# Designing a minibinder for a MurNAc-LAA domain-containing protein

The target was a MurNAc-LAA domain-containing protein from Chloroflexota.

Target sequence: MGIIAGHWQSDSGAICDDGLQEVDVNLQIAQATVELLRAQGYRAELLAEFDPALDGYVAAALVSVHCDSCVADLSGFKVARLTDSAVPETEDRLVDALYQAYEVETGLAPHPNTITNDMRQYHAFRRIAPATPGAIIECGFLGGDRLMLTHQQDRVARGIAEGIIAFLSPE

Starting binder: MDKEYKYEYGKKLYEFLLNKIHGRHPKSEEEYEEYREAQKYFGEDKIIEFAKEMAKRLKKNGGLTEEDFEEIYKKVF

Structure prediction before any mutation:
């Protein structure tokens, strides 16, 4: 399965007023997630934002890791998938598994009311093979969730990895 | 002449950072290429300085305008 480190090898992503760059946070979380998945015996690979491997990508799942803006004291996470998915039932199960595990592991509340059309039309969802289930997670707001996203990344990565594991290997 | 290219890259940098403030994602790799070129042109230290000025004005005024772009551009570049 594939894990995209949002903005990695492409651009900064968001930049906060103290100079923190979203890309660095995304990469750290994505690497930790891949490591946790591999430690559980799953084949997982780290992918760049526009990785050439995404063209026709066939996997059990693809998850893109991003963080939301540094603006204000907003808090919460959100998960989205392609609007016109070829595998909507499978992708809904992936999305639901991510929502459940991530909330449990981090304690952050879902923030789905800020999902944008850009998230539902995320470029990778149209590049991967239609049968590959894909999701994008905004792990939290770099403003209001700063401590979680920069100092508790073990919880963040575990939330994502446990959601993926629940999807791949239901108990 | 070089000032015209610099100014256009400045507008692309501003557009990208605004999109990230609003939680938006570029729709295509081509759009990201323009943003990457603008970031490479100015370099990491300057784009962080630009972003810090945007953040200050956003916090103070509750929004960002074209006048804010012009003032930040002149200050940073």

All structures and binding outcomes here were predicted, not measured.

1. The first design combined K27Q, Y32H and N61Q in the binder and was predicted to diminish binding. In helix 2, Y32 had rested against target H7, D11 and F50; histidine lost H7 but hydrogen-bonded to target S10 and D11. The loop residue Q27 gained hydrogen bonds to target D118 and R126, while position 61 stayed off the interface. Extra hydrogen bonds were evidently not enough, and the starting binder remained the running best.

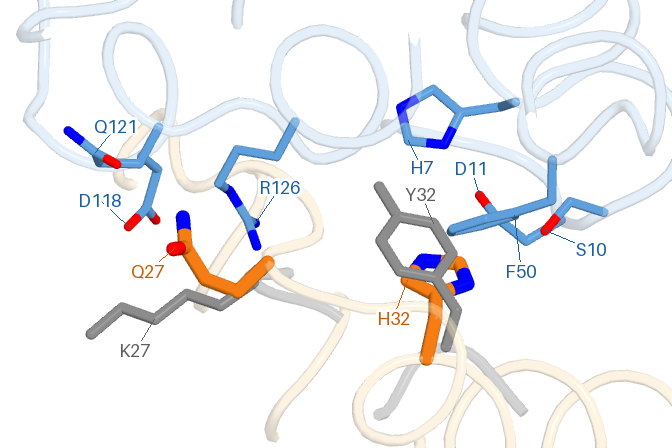
Y32H and K27Q near target H7, S10, D11, F50, D118 and R126, with old side chains gray, new ones orange and target residues blue. Throughout, dashed lines are the polar contacts of just the one model drawn; the text counts only contacts that most of the models share.

2. Q39E, in helix 2, was predicted to be deleterious. Glutamate kept glutamine's hydrogen bonds to the backbone and side chain of target S12, although binder L58 lost touch with target V71. Placing a negative charge near the target's acidic D11 may have been the cost.

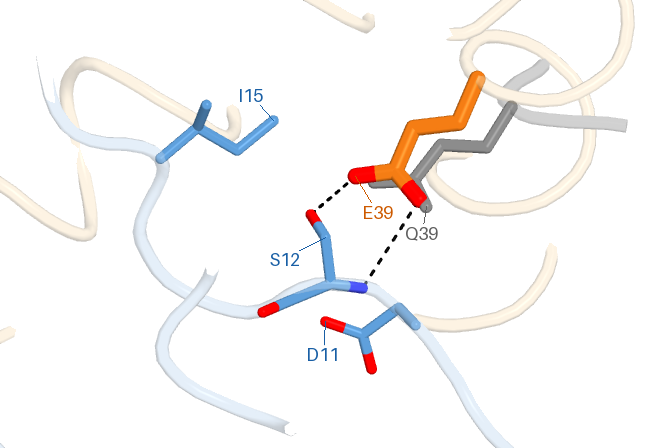
Q39E beside target D11, S12 and I15.

3. The helix 1 mutation K20L was predicted to diminish binding. Lysine had hydrogen-bonded to target H7, lain against G13 and A14, and formed a salt bridge with E22. Leucine retained only G13, and the neighboring binder residues F16 and L17 also lost contacts. A shorter, branched side chain probably covered this patch poorly.

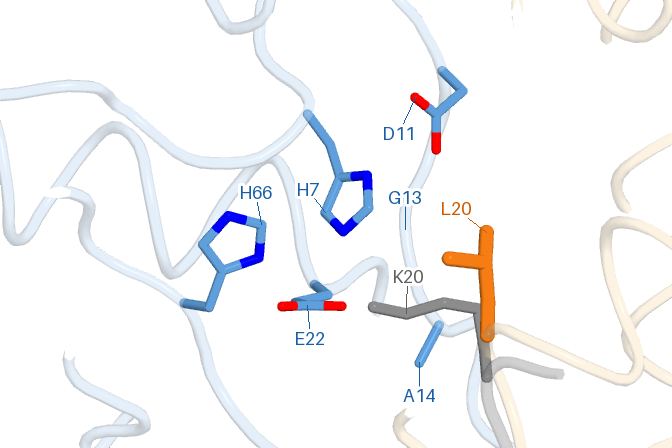
K20L among target H7, G13, A14 and E22.

4. E29R, in helix 2, was predicted to be strongly deleterious. Glutamate had leaned on target F50, but the arginine design could not be placed reliably on the target. Repulsion from nearby target R127 is one possible reason, though there were no dependable contacts to confirm it.

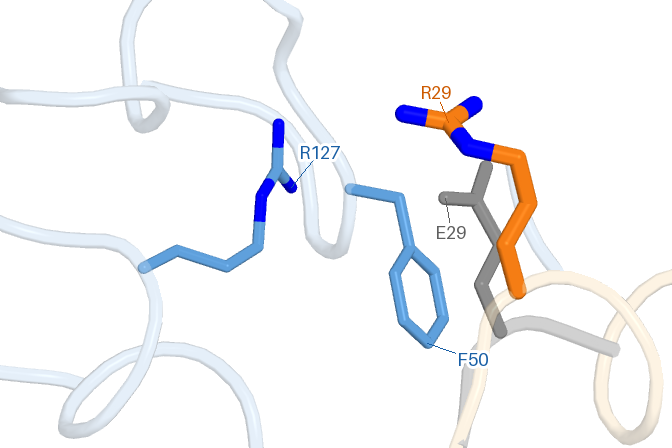
E29R with target F50 and R127.

5. Together, Q39K, E44D and I47L were predicted to diminish binding sharply. Binder Q39 had hydrogen-bonded to target S12, while in helix 3, E44 had bonded to target Q21 and I47 had touched target I15. No trustworthy bound arrangement emerged, so the effects of the added charge, shortened acid and reshaped hydrophobic side chain could not be separated.

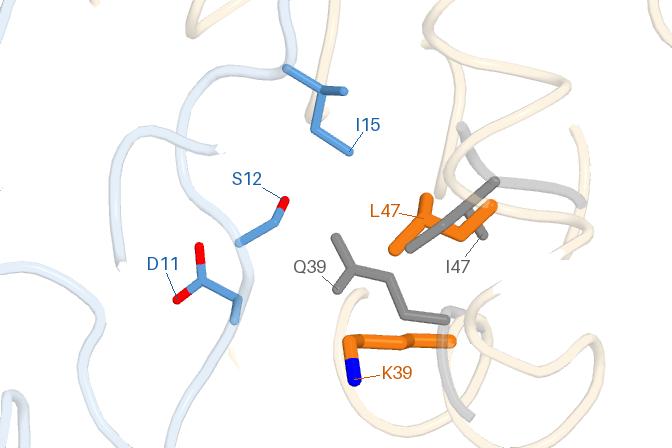
I47L and Q39K near target D11, S12 and I15.

6. L58Y, in helix 3, was predicted to boost binding and became the running best. Like leucine, tyrosine sat against target V71, and the adjacent binder K59 now formed a salt bridge with target D17. The broader ring may have covered the valine better while helping to position that lysine.

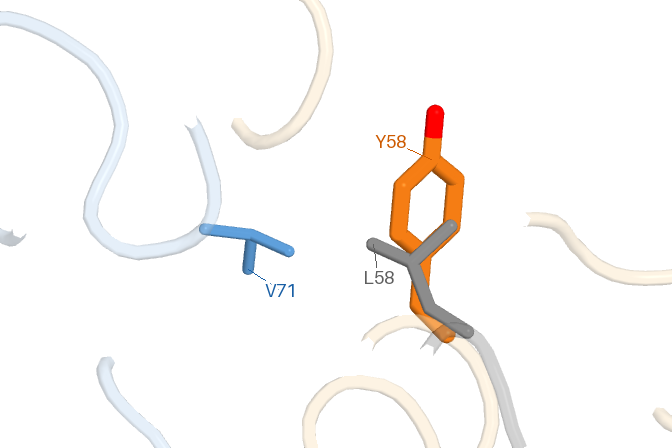
L58Y next to target V71.

7. Adding K20F, K27Q and Q39T was predicted to be beneficial, and all three were carried forward. F20 gave up lysine's polar bonds but spanned target H7, G13 and A14, suggesting that a flat ring could cover what leucine had not. Q27 hydrogen-bonded to the backbone of target D118. T39 let go of target D11 and S12, which binder Y35 picked up. No mutation could be credited individually, and K27Q had also appeared in the unfavorable first design.

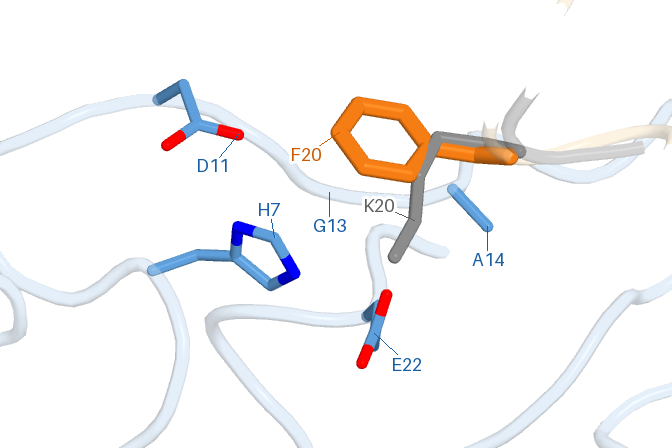
K20F among target H7, D11, G13, A14 and E22.

8. The combination of F20H, R24Y and E29I was predicted to be strongly deleterious. H20 hydrogen-bonded to the backbone of target G13 but no longer reached H7 or A14. In the binder's loop, Y24 lay against target D118, which arginine had only grazed, and I29 preserved the contact with target F50. Binder R36 also lost its hold on target S10. Several of these changes could have contributed.

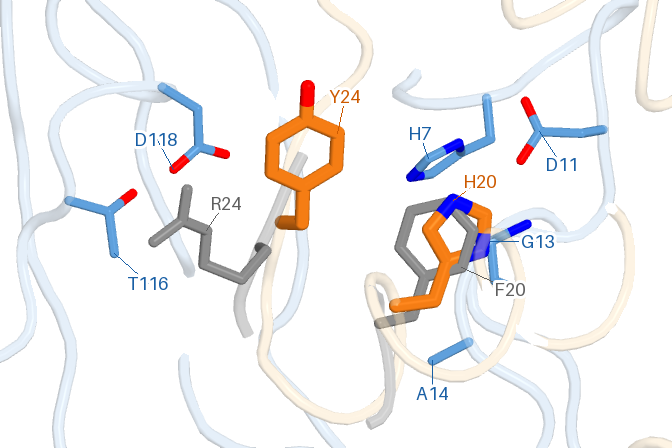
F20H and R24Y with target H7, G13, A14 and D118.

9. Y32H, this time alone, was predicted to diminish binding greatly. Histidine still touched target F50 and again hydrogen-bonded to S10 and D11, but tyrosine's packing against D11 disappeared, as did the hydrogen bond from binder R36 to target S10. As the first design had hinted, the larger ring seemed more valuable than new polar bonds.

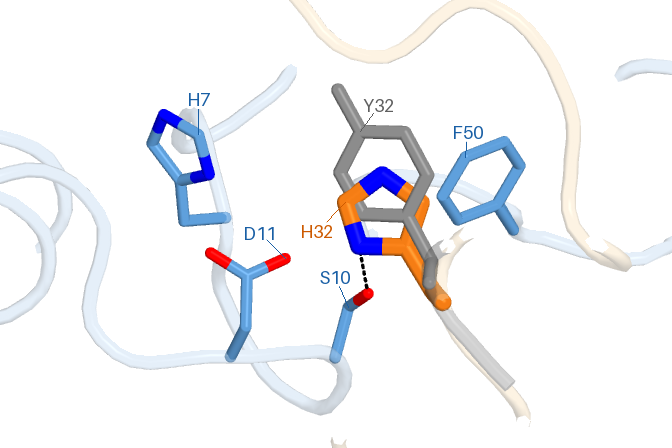
Y32H beside target H7, S10, D11 and F50.

10. The loop mutation S28N was predicted to be deleterious. Neither serine nor asparagine made lasting contact with the target. Elsewhere, binder Q27 gained a hydrogen bond to the backbone of target H123, and binder K59 lost its packing against target D17. These shifts did not clearly explain the result.

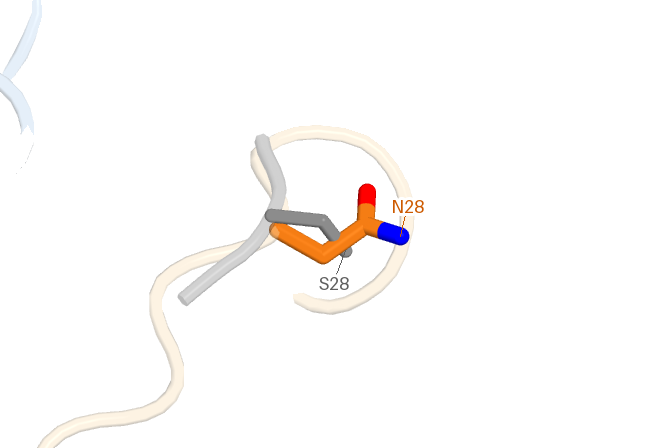
S28N, with no target residue close enough to draw.

11. A51G, in helix 3, was predicted to boost binding, giving a new running best. Alanine had pressed against target I15, whereas glycine only brushed it. Meanwhile, binder L17 regained I15, binder I48 met target Q21, and binder Y35 hydrogen-bonded to the backbone of target S12. Glycine usually destabilizes a helix, but removing the methyl group may have let the surrounding residues settle closer.

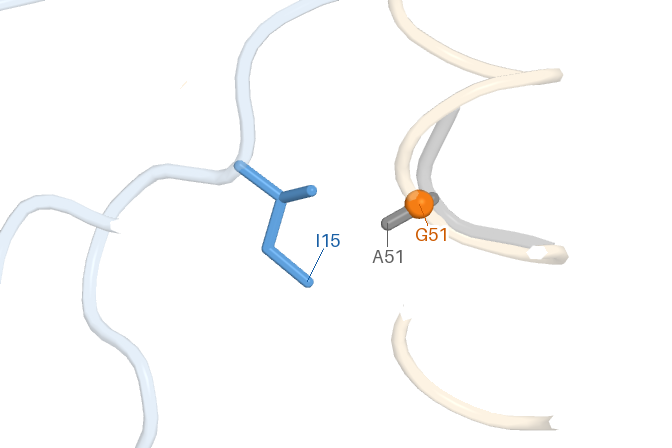
A51G next to target I15.

12. A design carrying F16R, R24I and K56V was predicted to diminish binding substantially. In helix 1, R16 lost the contact phenylalanine had made with target D11. I24 could not replace the salt bridge that R24 made with target D118 in the running best. V56 still touched target D17, so the first two mutations were the likelier causes, although neither was tested alone.

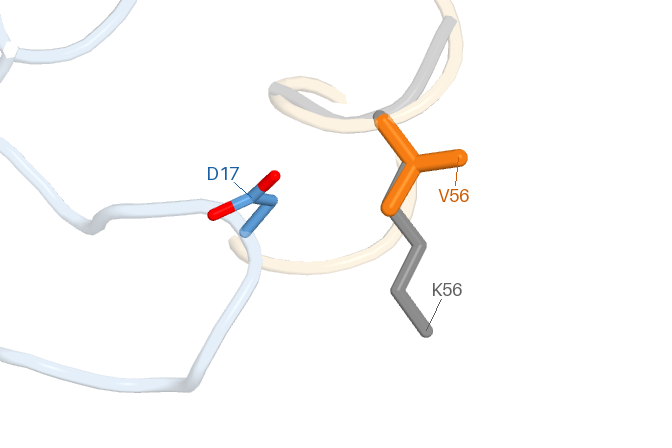
K56V beside target D17.

13. P26I, in the loop, was predicted to be highly deleterious. Proline had no persistent target contact, while isoleucine reached target D11 and F50. However, binder F16, L17 and F20 lost their respective contacts with target D11, I15 and H7. Proline's rigidity may have held the loop in a shape that seated helix 1.

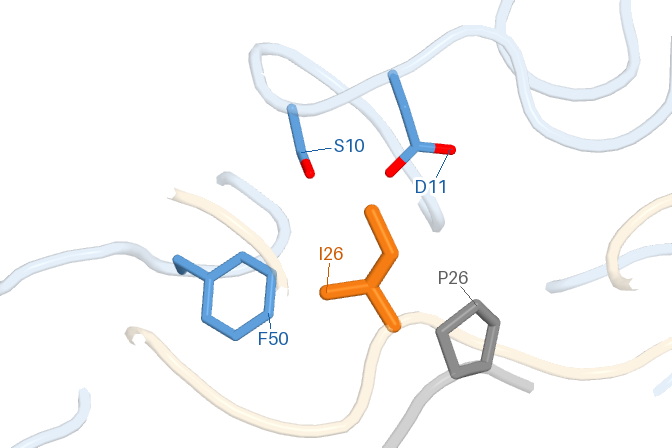
P26I near target S10, D11 and F50.

14. The helix 2 mutation R36Q was predicted to diminish binding sharply. Arginine had lain along target S10 and hydrogen-bonded to it, but the shorter glutamine only skimmed Q9 and S10. New packing by binder F20 and H25 did not compensate, suggesting that arginine's reach or charge mattered here.

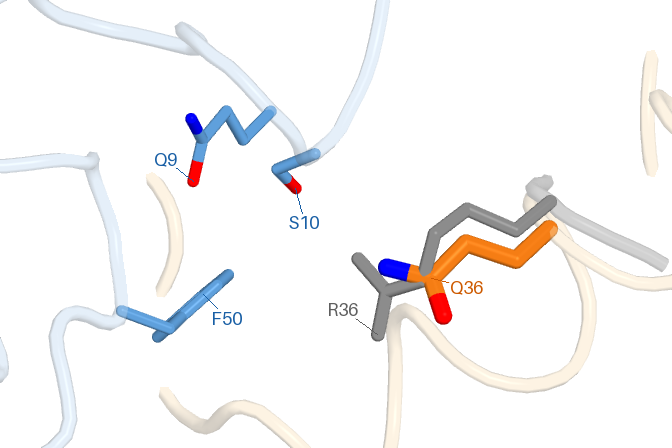
R36Q with target Q9, S10 and F50.

15. I48V, in helix 3, was predicted to be neutral and was not kept. Isoleucine had rested on target Q21, while the smaller valine made only glancing contact with I15, G19 and Q21. That packing apparently contributed little.

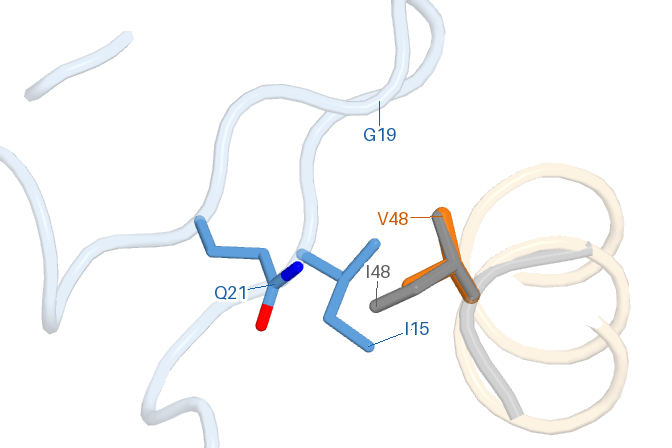
I48V near target I15, G19 and Q21.

The best design overall was design 11, carrying K20F, K27Q, Q39T, A51G and L58Y. It was predicted to bind far better than the starting binder, with a confidently modelled interface.

Final binder: MDKEYKYEYGKKLYEFLLNFIHGRHPQSEEEYEEYREATKYFGEDKIIEFGKEMAKRYKKNGGLTEEDFEEIYKKVF

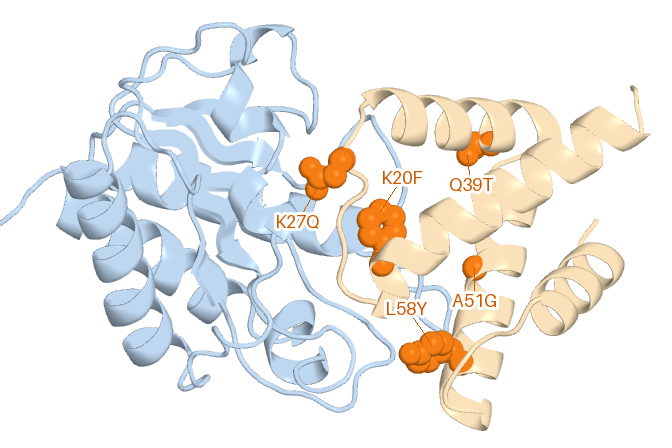
The final complex, with the target pale blue, the binder pale orange and side chains that differ from the start as orange spheres.

Against this target, the predictions favored aromatic side chains at several binder positions: F20 across target H7, G13 and A14, Y32 against D11 and F50, Y35 at D11 and S12, and Y58 on V71. Polar contacts completed the interface, with binder R36 reaching target S10, R24 and K59 pairing with target D118 and D17, and H25 hydrogen-bonding to target E138. Y35, H25 and K59 were never mutated, so their roles rest on modelled contacts alone.

The predictions also favored glycine at binder position 51, facing target I15, and keeping P26 and S28 in the loop. They disfavored leucine at 20, arginine at 29, histidine at 32, glutamine at 36 and glutamate at 39. Favorable designs generally combined broad ring packing with the original loop proline, while added hydrogen bonds were no guarantee of better predicted binding.